# Mutational analysis of a minibinder against an ABM domain-containing protein

The target was an ABM domain-containing protein from Parvularculaceae.

Target sequence: MKKTTALAIAVLIALAAAPCGRNEAQAAPAPTDAAHLIIVFHVSEDRLGDFLPIMTGVNEDMAGEEGFMNAVVYRDADDPLTFTLIEQWESRALHEAHYERIVEAGGWANILAMLTQAPVLRYNDKL

Starting minibinder: SREEEEMEEFNELAFIAYKLMFAVMDENPGNPEVGREMMEKFNEMMIEVLRGEMSIEEFKEKFEELMEEAEELLEQ

All structures and changes in binding were predicted computationally, not measured.

## 1. F15Y, F22W and L50S

In the binder's first helix, F15 lay against target E100 and E104, and F22 against E96, Y99, E100 and Y123. In its second, L50 met target A109, L112 and A113. The predicted effect of F15Y, F22W and L50S was, in short, much worse binding, and the starting design remained the baseline. No reliable complex emerged. Serine probably covered the nonpolar patch poorly, although either enlarged ring could also have contributed.

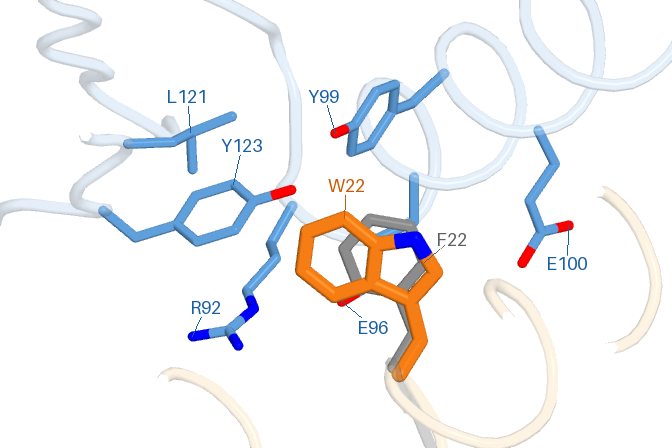
Binder F22W near target E96, Y99, E100 and Y123, with the old side chain gray, the new one orange and target residues blue. In every panel, a dashed line is a polar contact in that particular model; a bond that most other predictions lack is treated as absent in the text.

## 2. F22L, M25Y and L50E

This mutant altered the same F22 and L50, along with M25, which rested on target Y123. Upon mutation, the complex was predicted to form far less readily, and the baseline stood. The binder's placement was again uncertain. Burying glutamate among nonpolar residues would be costly, but its effect was inseparable from the other changes.

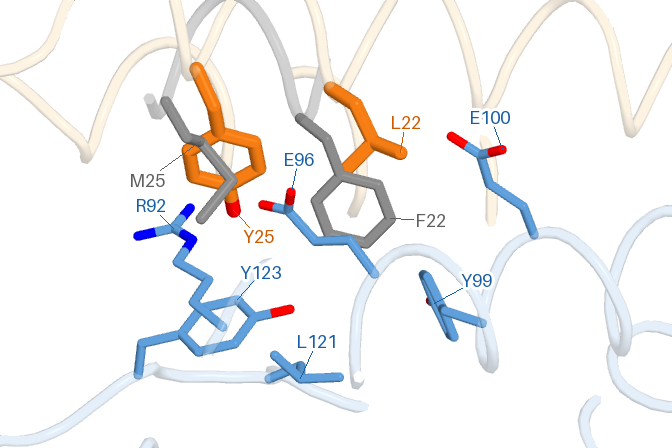
Binder F22L and M25Y near target R92, Y99 and Y123.

## 3. F15L, R36Y and E44Q

Binder F15 contacted target E100 and E104. On the second helix, R36 pressed against the like-charged target R122, while E44 grazed A118. The binder bearing these mutations was predicted to engage the target more tightly, and it became the baseline.

L15 kept the phenylalanine's partners. Y36 lay along target strand residues L121, R122 and Y123, hydrogen-bonding to the Y123 backbone, and Q44 bonded to the A118 backbone. Binder E33 also gained a salt bridge with R122. Exchanging charge repulsion for packing and hydrogen bonds plausibly explained the gain.

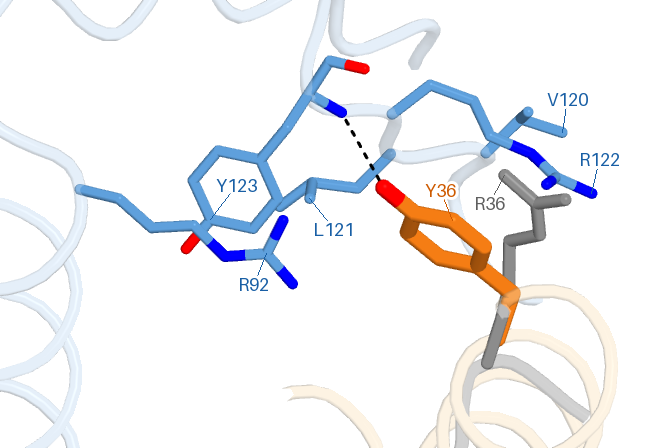
Binder R36Y beside target L121, R122 and Y123.

## 4. F22W, D26S and E33A

Binder F22 touched target E96, Y99 and E100, while D26 and E33 formed salt bridges with R92 and R122, respectively. The substitutions greatly reduced predicted affinity and were discarded. W22 reached Y123 but left E100, and neither S26 nor A33 held a lasting contact. Losing both salt bridges was a likely cost, possibly compounded by the bulkier ring.

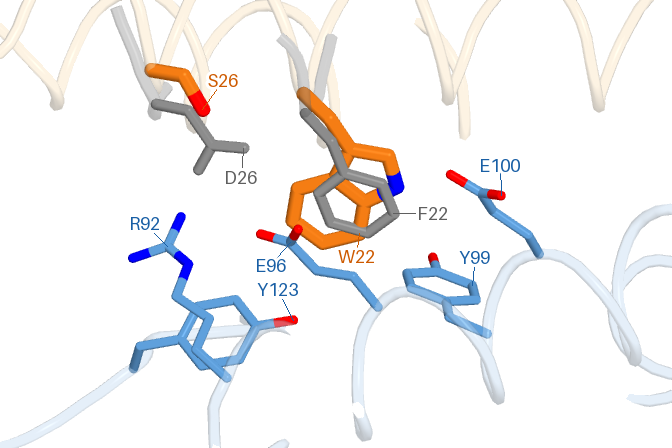
Binder F22W and D26S near target R92, E96, Y99 and Y123.

## 5. E33Q, N43L and I47A

Binder E33 paired with target R122. N43 hydrogen-bonded to W108 amid L112, A118 and P119, and I47 leaned on L112 and Q117. This mutant was expected to lose much of the baseline's affinity and was set aside. It had no dependable docking position, perhaps because a charge, a hydrogen-bonding group and nonpolar bulk were removed together.

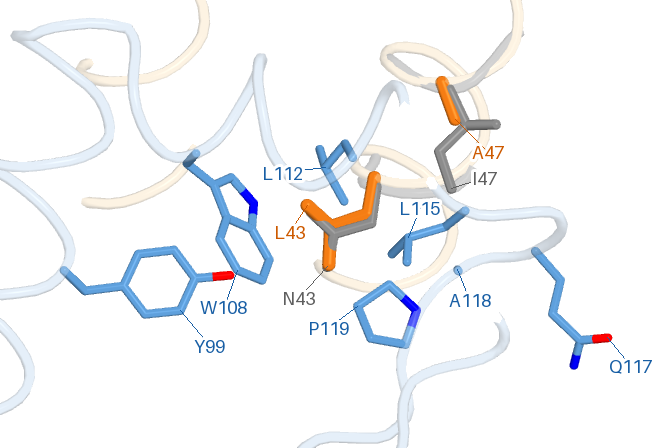
Binder N43L and I47A, overlaid on the earlier pose, near target W108, L112 and Q117.

## 6. M7L and D26N

Binder M7 had no persistent target contact, whereas D26 bridged to target R92 but sat near the like-charged E96. In a word, the predicted effect was neutral, so the baseline was kept. L7 stayed clear of the target, and N26 hydrogen-bonded to E96. That bond and the relief of repulsion may have offset the lost salt bridge.

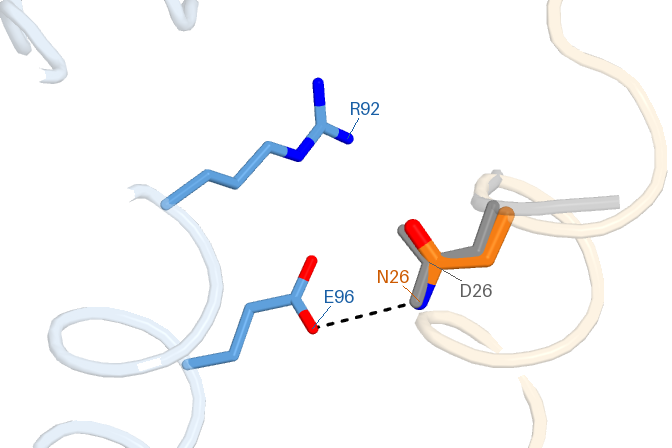
Binder D26N with target R92 and E96.

## 7. M7W and N43M

The noncontacting binder M7 was changed alongside N43, the hydrogen-bond partner of target W108. With both mutations, the complex was predicted to form less readily, and neither was retained. W7 made no stable contact. M43 nestled against W108, L112 and P119 without the hydrogen bond, suggesting that nonpolar packing was no substitute for the amide.

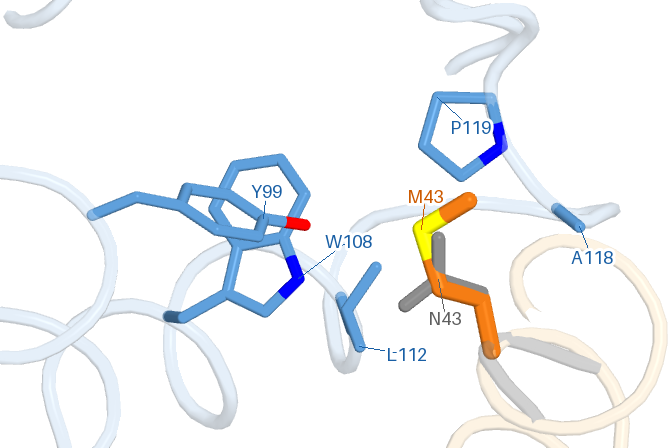
Binder N43M near target W108, L112 and P119.

## 8. K19N and E33Q

Binder K19 and E33 formed salt bridges with target E100 and R122, respectively. The mutant was modelled to engage the target less tightly than the baseline, which it did not replace. N19 still touched E100, but Q33 only brushed R122. The binder shifted, its E40 pairing with R122 and its L50 leaving target L112. The original charge pairs had probably helped to position both helices.

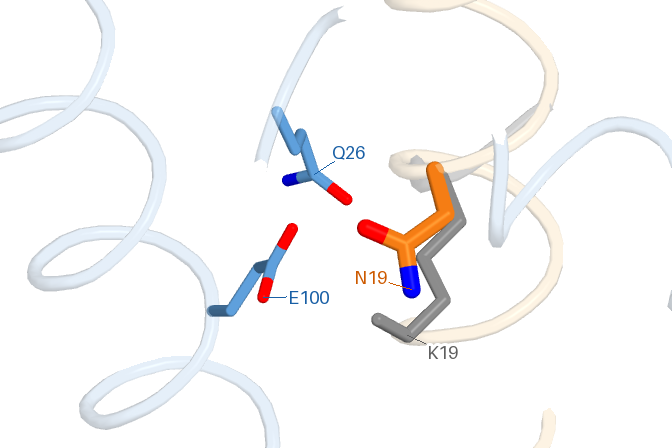
Binder K19N near target Q26 and E100, with the old binder overlaid on the new pose.

## 9. Y36K and Q44M

Binder Y36 lay along target L121 to Y123, and both it and Q44 hydrogen-bonded to the target backbone, at Y123 and A118. The substitutions lowered predicted affinity and were dropped. K36 scarcely reached R122, and M44 merely rested on A118. The loss of both backbone bonds, with a positive charge returned near R122, offered a likely explanation.

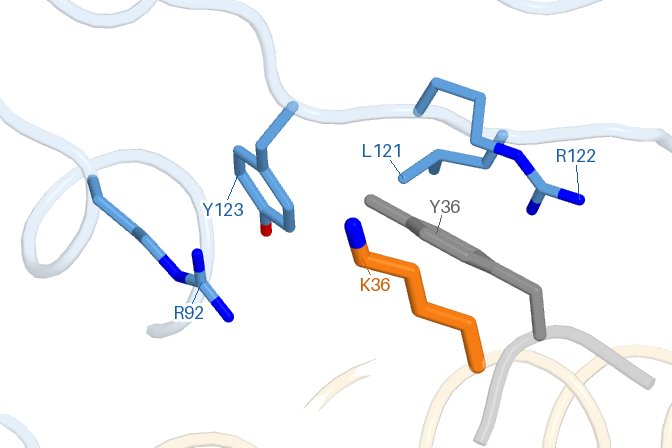
Binder Y36K beside target L121, R122 and Y123.

## 10. M7L, L15A and Y36R

Binder M7 lay outside the interface, L15 touched target E100 and E104, and Y36 covered the target strand. The mutant was expected to lose affinity, leaving the baseline unchanged. A15 retained only E104, and R36 again crowded R122. Binder K19 and E33 lost their salt bridges, and Q44 its backbone bond. Since M7L had appeared harmless earlier, renewed repulsion was a reasonable suspect, although L15A was not isolated.

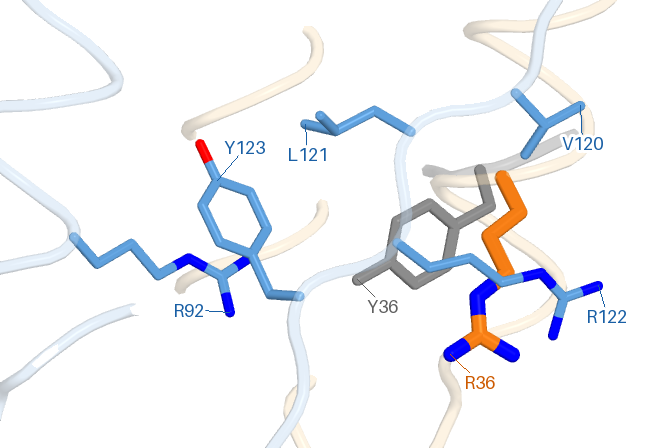
Binder Y36R beside target R122 and Y123.

## 11. E40L and Q44P

On the binder's second helix, E40 skimmed target A118 and Q44 bonded to its backbone. The prediction was, in brief, far worse, and the mutant was abandoned. L40 met V120 and P44 met A118, but binder N43 lost its bond to W108 and Y36 no longer rested on Y123. Proline, which cannot donate a helical backbone hydrogen bond, probably distorted this segment.

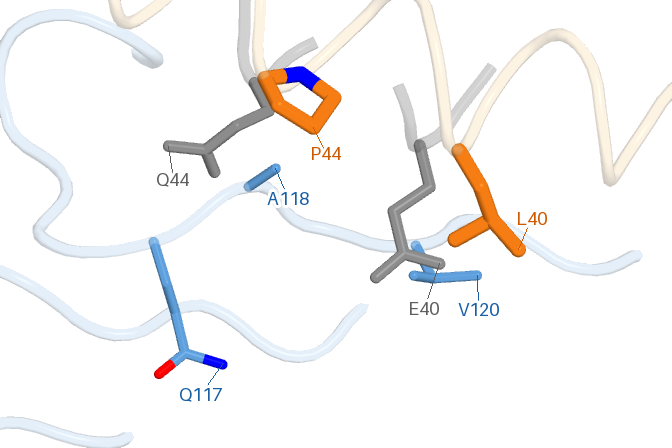
Binder E40L and Q44P near target Q117, A118 and V120.

## 12. F10V, Q44R and I47F

Binder F10 lightly touched target A109, Q44 bonded to the A118 backbone, and I47 contacted L112 and Q117. Once these were mutated, the complex was predicted to form less readily, so the baseline held. V10 lost contact, R44 only grazed A118, and F47 lay on L115, T116 and Q117 instead of L112. Binder N43 and L50 also lost packing, suggesting that the larger ring may have displaced the helix.

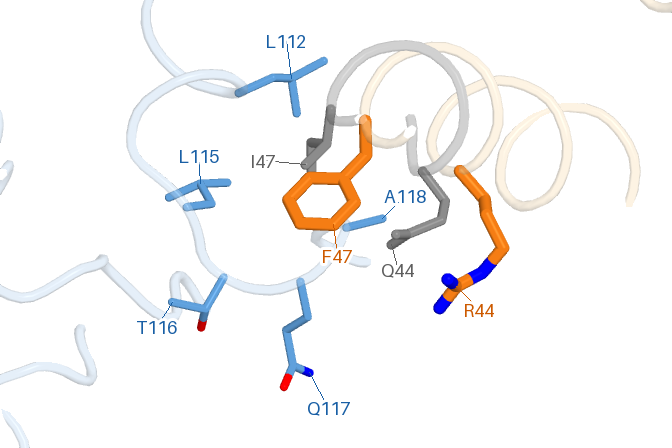
Binder I47F and Q44R near target L112 and L115 to A118.

## 13. Y36S and E40S

Binder Y36 packed along target L121 to Y123, whereas E40 had only marginal contact with A118. The binder bearing both serines was predicted to hold the target less tightly and was not adopted. Each serine barely reached the surface, and binder E33 lost its bridge to R122. Removing tyrosine seemed costly even without introducing a positive charge.

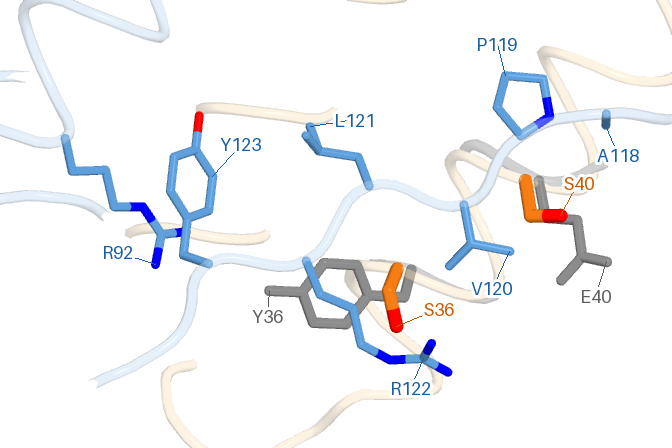
Binder Y36S and E40S alongside target A118 to Y123.

## 14. L15A and Y18F

On the binder's first helix, L15 contacted target E100 and E104, while Y18 lay against Y99, V103 and W108 and hydrogen-bonded to W108. The substitutions enhanced predicted affinity, and this mutant became the baseline.

A15 touched V103 and E104, while F18 kept Y99 and V103 but relinquished W108. Binder N11 gained contacts with E104 and G106, and F22 regained Y123. Smaller side chains may have let the helix settle more favorably. L15A had also appeared in the weaker mutant 10, so its effect either depended on context or was outweighed by other mutations.

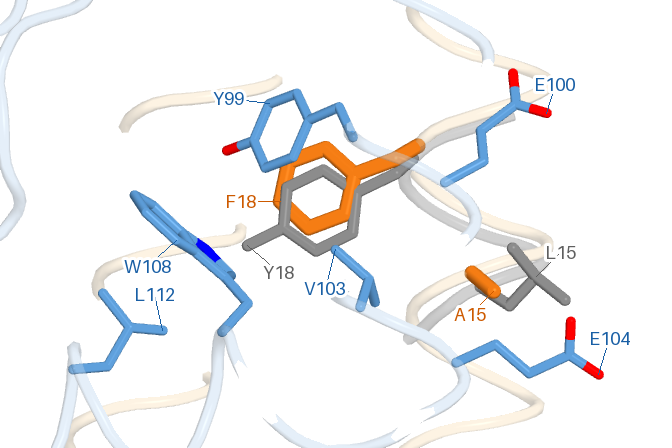
Binder L15A and Y18F near target Y99, V103, E104 and W108.

## 15. E5R, D26N and E40M

Binder E5 had no lasting contact, D26 lay between target R92 and E96, and E40 grazed A118. The mutant was expected to keep roughly the baseline's affinity and was not carried forward. R5 remained off the interface, N26 again bonded to E96, and M40 reached V120. The exchange at position 26 again looked even, and the added packing brought no evident benefit.

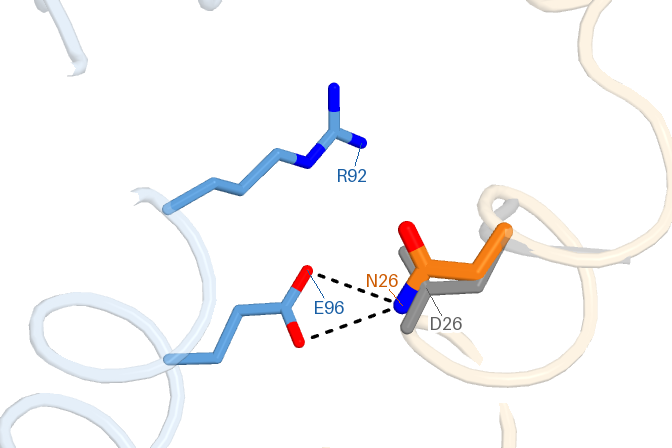
Binder D26N with target R92 and E96.

## 16. A15Q, M46K and R51Q

Binder A15 met target V103 and E104, M46 packed against W108 and L112, and R51 hydrogen-bonded to the backbone of L115 and T116. Put briefly, predicted binding was much worse, and the baseline remained. No trustworthy arrangement was obtained. Placing lysine on a hydrophobic patch was a plausible cause, but the other mutations could not be excluded.

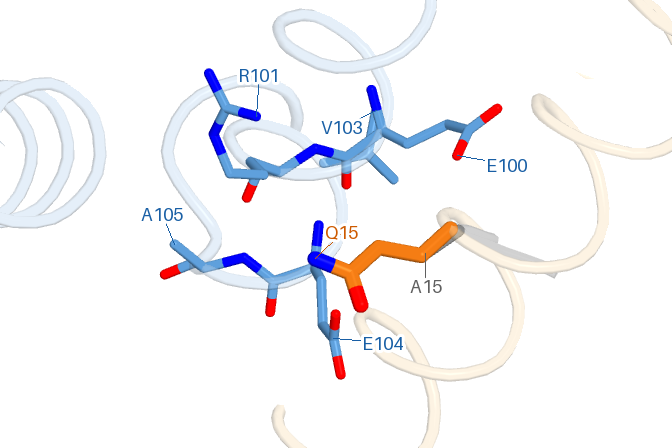
Binder A15Q, overlaid on the earlier pose, near target E100, V103 and E104.

## 17. E12K, M25Q and F42L

Binder E12 brushed target E104, M25 rested on Y123, and F42 made no sustained contact. After mutation, the complex was predicted to form about as readily, and the baseline was retained. K12 and L42 remained peripheral, while Q25 hydrogen-bonded to R92 and binder M46 gained contact with A109. These gains may have balanced the lost packing on Y123.

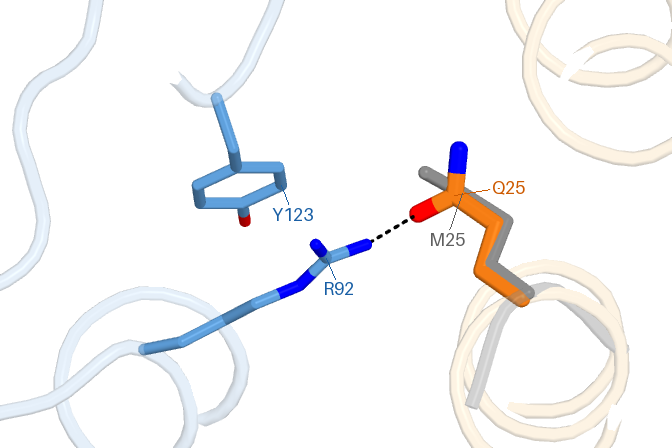
Binder M25Q with target R92 and Y123.

## 18. F18Y, Y36E and K41R

Binder F18 contacted target Y99 and V103, Y36 packed on R122 and Y123 with its backbone hydrogen bond, and K41 lay off the interface. The mutant was predicted to engage the target less tightly than the baseline and was discarded. Y18 recovered its bond to W108, and E36 formed a salt bridge with R122 but lost Y123. Binder N43 also lost its packing on W108. Charge complementarity apparently did not replace the tyrosine at position 36, although F18Y may have shared the cost.

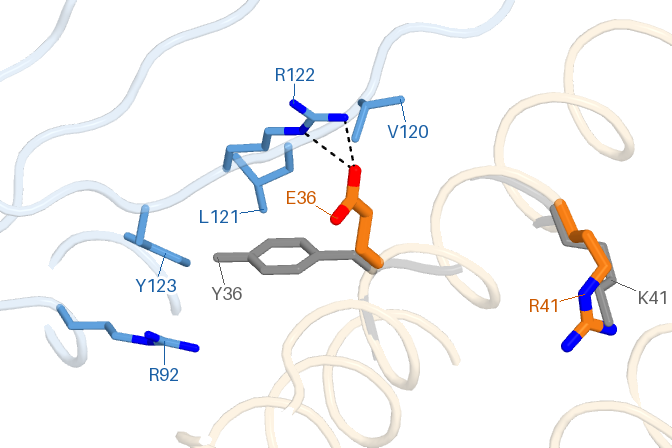
Binder Y36E and K41R, shown with target R92 and V120 to Y123.

## The resulting design and the target's preferences

Mutant 14 was the best design overall, with a confidently modelled interface and better predicted binding than the start. It carried F15A, Y18F, R36Y and E44Q.

Final sequence: SREEEEMEEFNELAAIAFKLMFAVMDENPGNPEVGYEMMEKFNQMMIEVLRGEMSIEEFKEKFEELMEEAEELLEQ

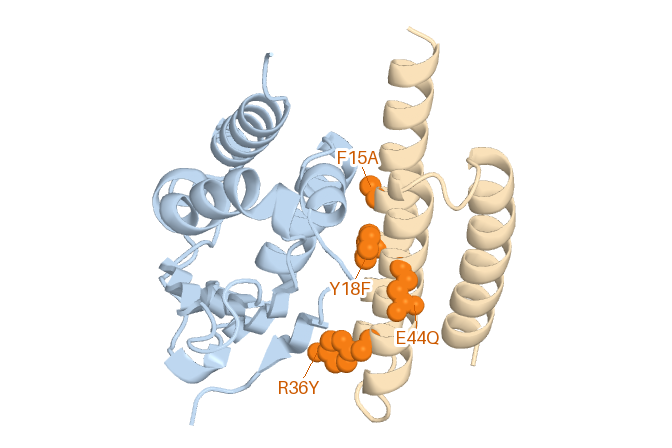
The final complex, with the target pale blue, the binder pale orange and side chains differing from the start as orange spheres.

Because mutations were always combined, preferences at single positions remained inferences. On the binder's first helix, the predictions favored phenylalanines at 18 and 22 against target Y99 and its neighbors, with a small residue at 15 facing V103 and E104. On the second, they favored nonpolar M46, I47 and L50 around target L112, and tyrosine at 36, which combined packing with a bond to the Y123 backbone. Every mutant that replaced this tyrosine fared worse.

The favored polar contacts joined binder K19 to target E100, E33 to R122, N43 to W108, and R51 to the L115 and T116 backbone. Binder positions 25 and 26 tolerated amides, and added nonpolar packing at 40 showed no benefit. The predictions argued against positive charge at 36, polar or charged residues at 46 and 50, nonpolar replacements for N43, resizing F22 or I47, and proline within the second helix.